User: What surface does this antibody Fv cover? The target is a nucleotidyl transferase of the AbiEii/AbiGii toxin family, from the Terrabacteria group.

Target: MFVNSDFSDLLRLFNANQVKYLVIGGYALIQYAEPRYTTDLDLWINADASNAQAVYRALREFGAPLADLTAADFAQEGYFYQMGVPPVRVDILMDIPGAIFAEAWPRRMEVDFDGLLAPFIARQDLIAAKRAAGRPQDLL

Starting design: VH: EVQLVESGGGLVQPGGSLRLSCAASGFILISYQGHWVRQSPGKGLEWVARIIVRIGSIRYADSVKGRFTISADTSKNTAYLQMNSLRAEDTAIYYCSRAEFEDGNGLMYWGQGTLVTVSS VL: DIQMTQSPILLSASVGDRVTITCRASQDISNNLAWYQQRTNGSPRLLIYSATKLFSGVPSRFSGSRSGTDFTLTISSLQPEDEADYYCQQGTYRSLTFGAGTKVEIK

Co-folded model of the target and the binder:
Amino acid sequence: MFVNSDFSDLLRLFNANQVKYLVIGGYALIQYAEPRYTTDLDLWINADASNAQAVYRALREFGAPLADLTAADFAQEGYFYQMGVPPVRVDILMDIPGAIFAEAWPRRMEVDFDGLLAPFIARQDLIAAKRAAGRPQDLL
Amino acid sequence: EVQLVESGGGLVQPGGSLRLSCAASGFILISYQGHWVRQSPGKGLEWVARIIVRIGSIRYADSVKGRFTISADTSKNTAYLQMNSLRAEDTAIYYCSRAEFEDGNGLMYWGQGTLVTVSS
Amino acid sequence: DIQMTQSPILLSASVGDRVTITCRASQDISNNLAWYQQRTNGSPRLLIYSATKLFSGVPSRFSGSRSGTDFTLTISSLQPEDEADYYCQQGTYRSLTFGAGTKVEIK
């Protein structure tokens, strides 16, 4: 799996700060389906107050553009954070449709992501979330 | 009070080596990125290297890659720049700086600089 | 690498004048641009971050703006203490790039 080193740095910082997160989206699809091109890193975080502080700390150490955001912004369900410009884009989602983080977390799969272990959403949870989103390309 | 103090500059011959230090106070270095930026006559400010201290992740400018090594010692709250195979074009004032991105991009804190002169 | 084209290289103006300095990025950098002031014998000082946001303690006569990949630093009424070199800088978590600088002189 070809991975931008900025993504590996971010995930190393998430791990070092004990962030609870799951890799979703394109990289999770590559893990369970045919290889395909992706330029985005999509992360689903546990949006409770203590994990939000860990996320914020990791993003600050990474050098992410946080502008006027605070740790509390990473605990707000229904919102997401984006950073980067092409060809490197990161999305951090506080929730996803059709899934509950506390239920998905114990089913996580630890995957080798450019020489580090990263937790991925389980196949069944990915399928459920794509069906709940209802977009045709999500079902492919 | 946040302070960064560079030291270790001096006169050195081409091909020689120097080690610069950046002593940090008023904050814990492991929670931030360390940067080195140099300034020479005619070229202005040039970014040299940065380290994400917690994970030891490093990037260099192409002009110094393979010759310079950035590091940090968290027990001494100090960052370093080891400069090897020095060239005349490395002559500059070297600043260490701390990136802070809580309110956006930018290098918020700068030391006073230390002069490195590379000549025969 | 992202190139930052800064202009002018030299600007001579009178106290009270409105001064503008521009930087153009070679590609999209979002609003991840900072402006610095450096007085003679001083270290660089952050003025503007995130393209438009005034850093704490910087006089309100300084402002920044963005139009696409074009960025402008404005001094609304030049003061004697504003005689300095000015630099733009792109980047956040990858490599950083500075503009070549603009020397601002008081006539």

Model: It covers the target's helical stretches around D6 to A16 and R60 to F62, plus the loop from G63 to D68. Acidic side chains such as D6, D9 and E61 flank hydrophobic L13 and F62. Numbering runs sequentially along each chain, without an antibody numbering scheme. All structures and binding changes here are computed, not measured.

User: What does the first step, heavy-chain F101S + light-chain R94Q, do?

Model: It is predicted to strengthen binding, and becomes the parent sequence. In CDR-H3, F101 rested against target G63, whereas serine hydrogen-bonds to the backbone of R60 and A64 and pairs its own backbone with L66. Heavy-chain E102 and N105 also gain hydrogen bonds, so the smaller residue may let the loops settle together. In CDR-L3, Q94 replaces a salt bridge to target D6 with a hydrogen bond. Neither substitution can be credited alone.

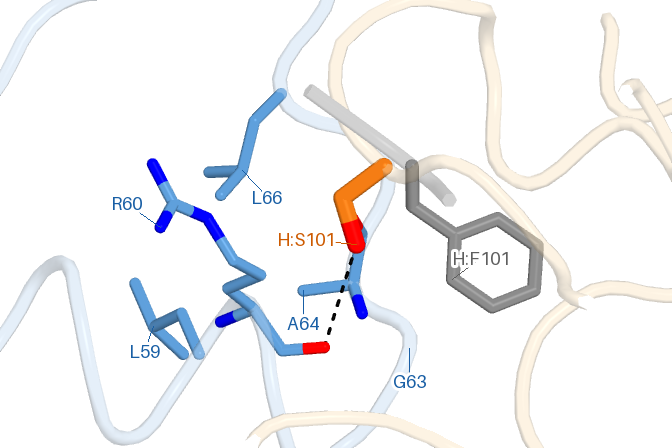
Heavy-chain F101S near target R60, A64 and L66, with the old side chain gray, the new orange and target residues blue. Throughout, dashed lines are the polar contacts of just the one model drawn; a bond that most other predictions lack is treated as absent in the text.

User: And heavy-chain S31L, in CDR-H1?

Model: Predicted affinity falls. Serine and leucine both only graze target R60 and E61. Leucine may be poorly suited to this charged edge, where it finds nothing to bury itself against.

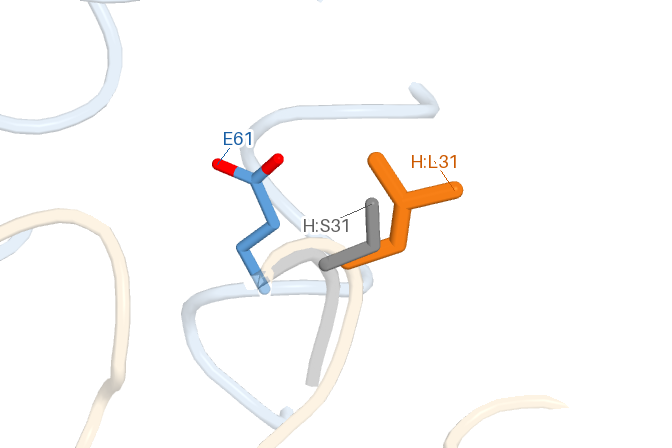
Heavy-chain S31L beside target E61.

User: What about light-chain S30Q, in CDR-L1?

Model: It is predicted to be harmless, but no improvement, so it is not kept. Serine brushes target V85, while glutamine lies against it and hydrogen-bonds to the G84 backbone. Added contacts need not bring a gain.

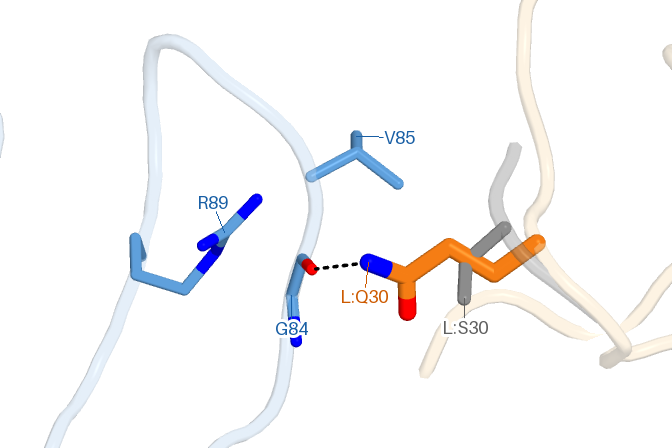
Light-chain S30Q near target G84 and V85.

User: How does heavy-chain R50H + S57Y fare?

Model: The predicted effect is strongly negative, with no reliable binding pose. In the parent's CDR-H2, R50 lies near target D6 and D9, and S57 hydrogen-bonds to D9. Losing positive charge or crowding this acidic patch could be responsible.

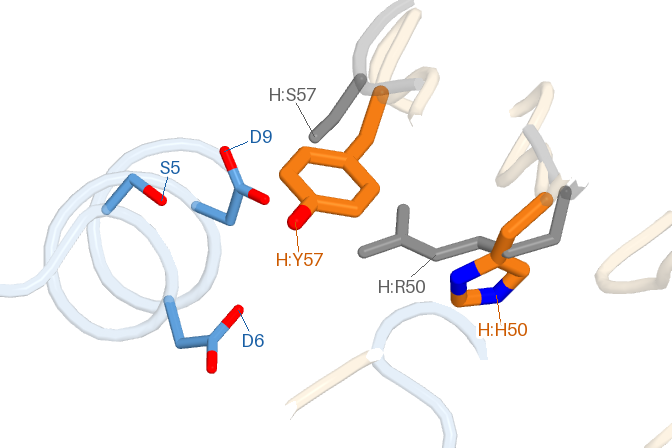
Heavy-chain R50H + S57Y near target D6 and D9, with the variant laid onto the earlier pose.

User: And heavy-chain I52N + light-chain N32L?

Model: The pair is predicted to be very harmful, and the docking becomes uncertain. Heavy-chain I52 sits against target L13 and F62, while light-chain N32 only skims P65. A polar residue on that hydrophobic patch is a plausible cause, though it is not isolated.

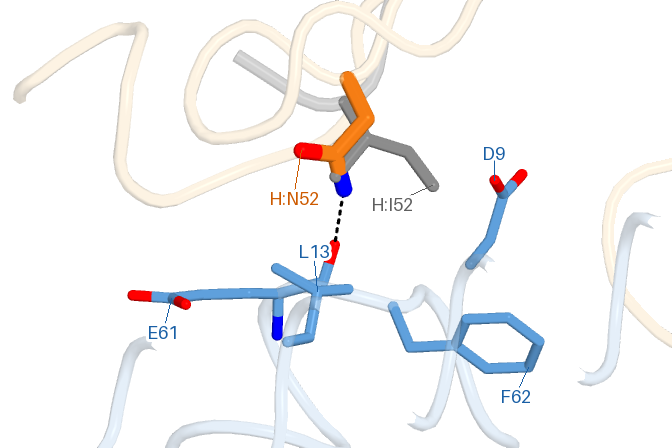
Heavy-chain I52N near target L13 and F62.

User: What happens with heavy-chain I55V?

Model: It is predicted to weaken binding. This CDR-H2 isoleucine spans target D9, R12 and L13. Valine, one carbon shorter, no longer reaches D9, suggesting that length matters here.

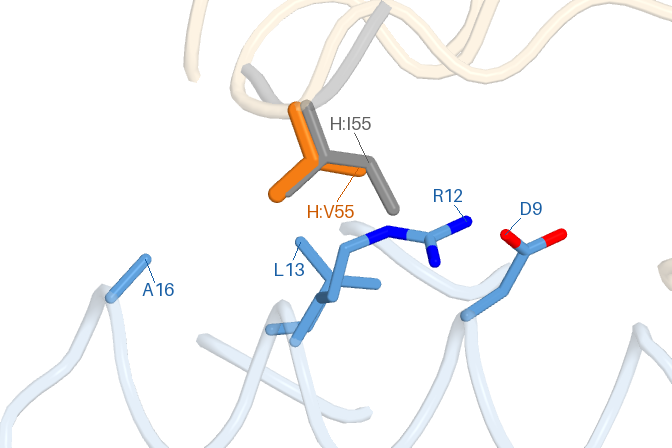
Heavy-chain I55V near target D9, R12 and L13.

User: And light-chain Y93D, in CDR-L3?

Model: Predicted affinity drops. Tyrosine nestles among target D6, F62, M83 and V88 and hydrogen-bonds to the V88 backbone. Aspartate holds no lasting contact, probably being too short and too charged for this largely hydrophobic site. A new hydrogen bond from light-chain Q94 to the target's F62 backbone does not compensate.

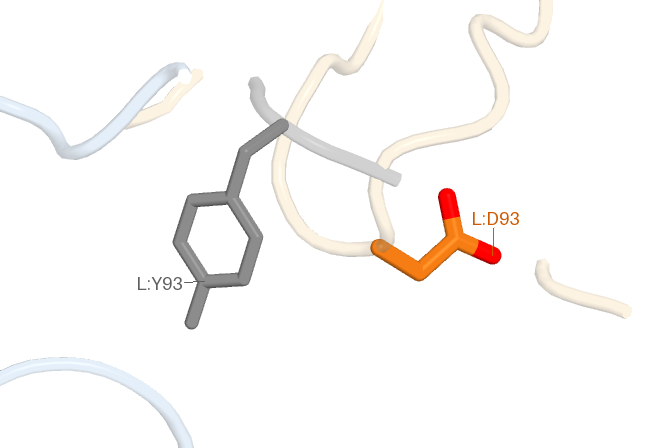
Light-chain Y93D, with the old binder laid onto the new pose and no target residue close enough to draw.

User: What does heavy-chain E102K do?

Model: The predicted effect is neutral, and the parent stays. Glutamate forms a salt bridge with target R60 and a hydrogen bond with Y56, while lysine just brushes Y56 and A67. Those bonds seem dispensable, perhaps because water competes for them.

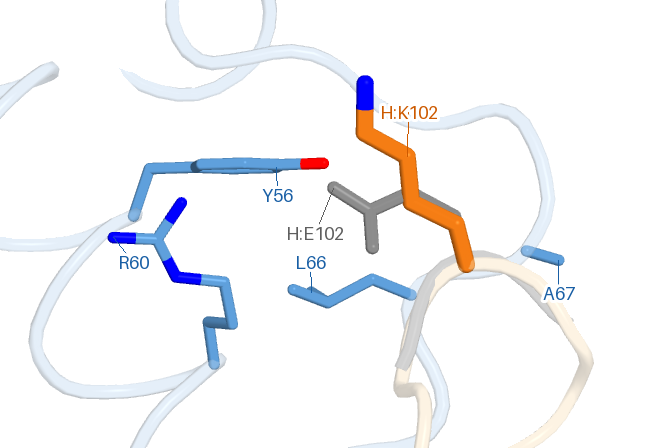
Heavy-chain E102K near target Y56, R60 and A67.

User: And next door, heavy-chain D103L?

Model: It is predicted to be helpful and joins the parent sequence. Neither residue contacts the target steadily, and heavy-chain S101 even loses its hydrogen bond to target R60, so contacts do not explain the gain. D103 lay near target D68 in the starting design, so relief of charge repulsion is one possibility.

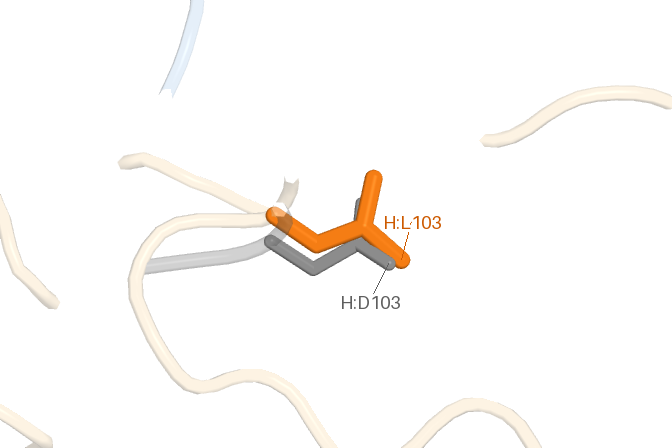
Heavy-chain D103L, with no target residue close enough to draw.

User: How about heavy-chain E102N + G104P?

Model: Predicted affinity falls sharply. N102 gives up target Y56 and R60. Proline presses on target P65, which glycine only grazed, but heavy-chain S101 loses its hydrogen bond to A64 and its packing against L66. Since lysine was tolerated at 102, proline distorting CDR-H3 is the likelier cause, though untested alone.

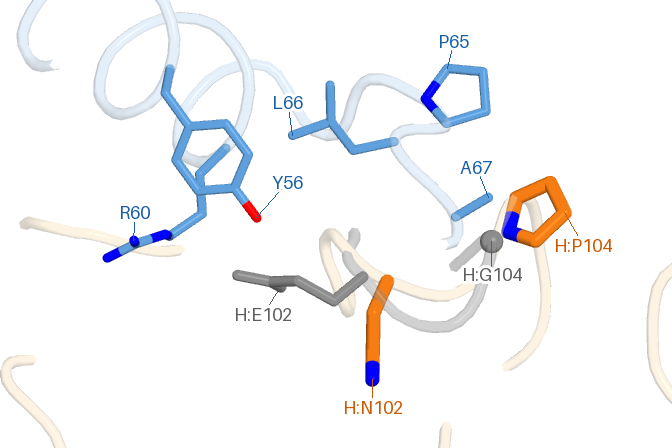
Heavy-chain E102N + G104P near target Y56, R60 and P65.

User: What about heavy-chain I58T, in CDR-H2?

Model: The predicted effect is positive, so it is carried forward. Neither side chain has a stable contact with the target, leaving the gain unexplained by the interface.

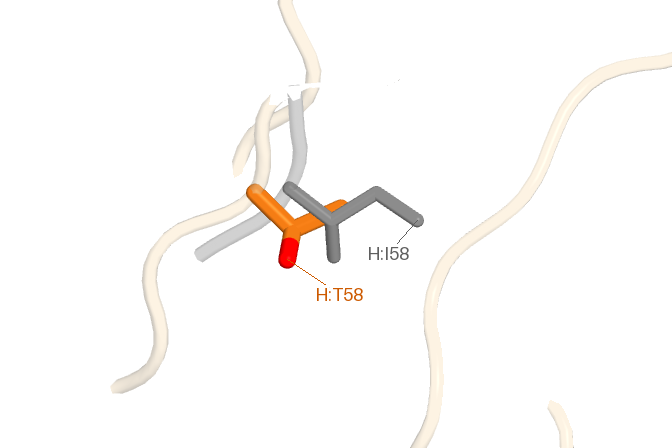
Heavy-chain I58T, with no target residue close enough to draw.

User: And heavy-chain S31W?

Model: It is predicted to be harmful. Tryptophan only skims target E61. Heavy-chain R54 gains hydrogen bonds to target A16 and N17, but heavy-chain E102 loses its bond to Y56 and light-chain D28 leaves V85. As with leucine, hydrophobic bulk seems unsuited here.

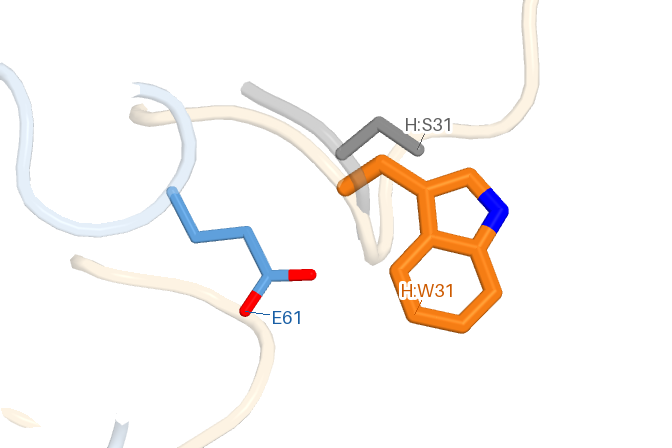
Heavy-chain S31W beside target E61.

User: What does heavy-chain S101N do?

Model: Predicted affinity holds steady, and serine stays. Asparagine preserves the contacts with target R60, A64, L66 and A67 and adds a hydrogen bond to the R60 backbone. Either small, neutral, polar residue appears to fit.

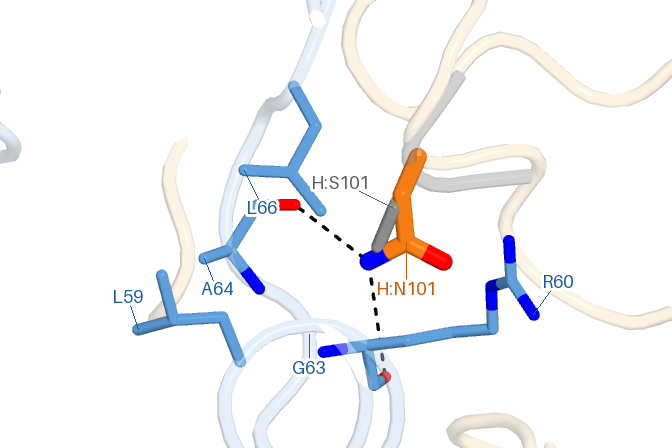
Heavy-chain S101N near target R60, A64 and L66.

User: And heavy-chain S101D?

Model: It is predicted to weaken binding greatly. The hydrogen bonds to the target's A64 and A67 backbone disappear, as does heavy-chain R50's salt bridge to D6. Unlike serine or asparagine, aspartate's charged side chain cannot donate hydrogen bonds, so it probably sits badly among backbone carbonyls.

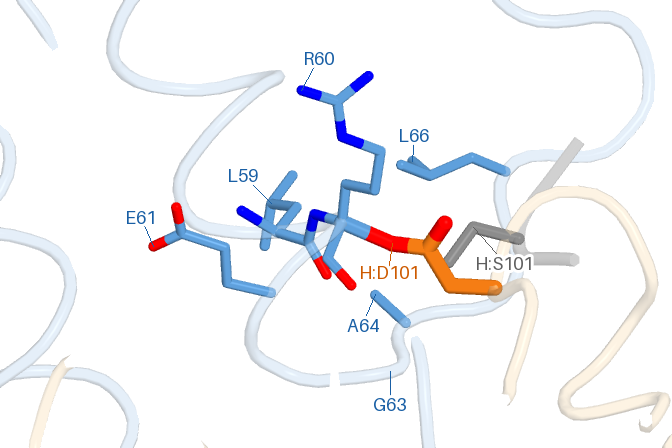
Heavy-chain S101D near target R60, G63 and A64.

User: How does heavy-chain S31W + light-chain Y49K fare?

Model: The predicted effect is negative. W31 again only grazes the target. At light-chain framework position 49, tyrosine's packing against target A67 gives way to a glancing contact with D68. S31W was unfavorable alone, so lysine offers no rescue, but its own effect is unclear.

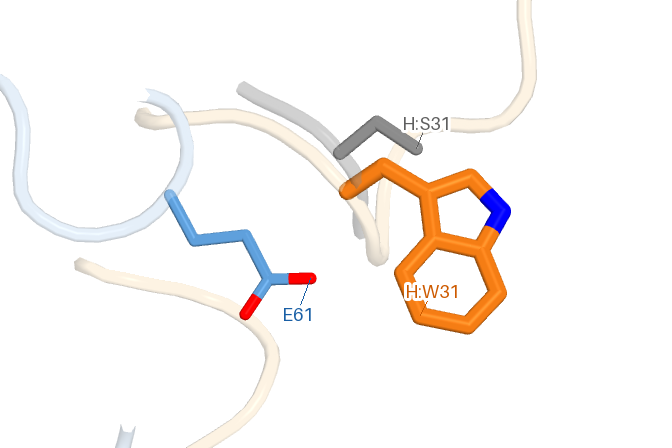
Heavy-chain S31W beside target E61.

User: And heavy-chain I52F?

Model: Predicted affinity falls. Phenylalanine keeps target F62 but trades L13 for D9. Heavy-chain Q33 loses its hydrogen bond to the F62 backbone, and heavy-chain R50 its salt bridge to D6. The ring may displace its neighbors, so hydrophobicity alone seems insufficient.

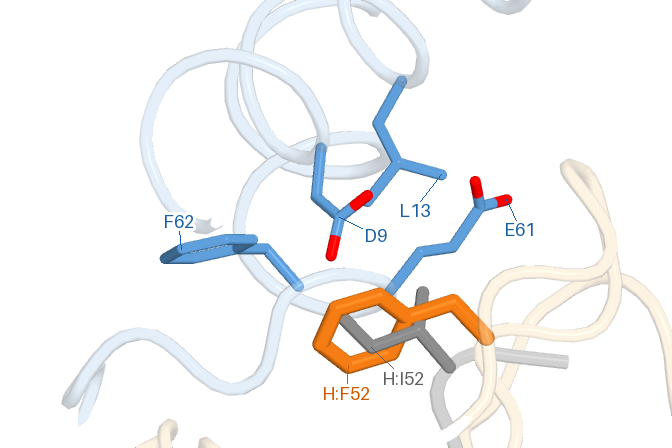
Heavy-chain I52F near target D9, L13 and F62.

User: Which design is best overall?

Model: The one with heavy-chain I58T + F101S + D103L and light-chain R94Q. It is predicted to bind far better than the start, with a confidently modelled interface.

Final design: VH: EVQLVESGGGLVQPGGSLRLSCAASGFILISYQGHWVRQSPGKGLEWVARIIVRIGSTRYADSVKGRFTISADTSKNTAYLQMNSLRAEDTAIYYCSRAESELGNGLMYWGQGTLVTVSS VL: DIQMTQSPILLSASVGDRVTITCRASQDISNNLAWYQQRTNGSPRLLIYSATKLFSGVPSRFSGSRSGTDFTLTISSLQPEDEADYYCQQGTYQSLTFGAGTKVEIK

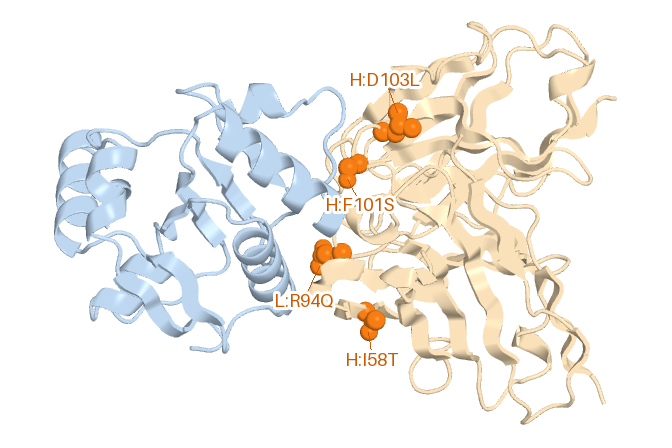
The final complex, with the target pale blue, the binder pale orange and side chains that differ from the start as orange spheres.

User: What does this target want from a binder?

Model: The predictions favor isoleucines at heavy-chain 52 and 55 over target L13, and tyrosine at light-chain 93 against F62 and M83. Heavy-chain 101 suits a small, neutral hydrogen-bond donor, serine or asparagine, alongside the target's A64 to A67 backbone. Heavy-chain R50, S57 and R59 complement acidic D6 and D9, and R54 pairs with E61, although none was varied alone. Leucine at heavy-chain 103 and threonine at 58 are favored without direct contacts, while heavy-chain 102 and light-chain 30 allow some variation.

The predictions disfavor aspartate at heavy-chain 101 or light-chain 93, hydrophobic bulk at heavy-chain 31, phenylalanine at heavy-chain 52 and valine at heavy-chain 55. Less certainly, they also argue against asparagine at heavy-chain 52 and proline at heavy-chain 104.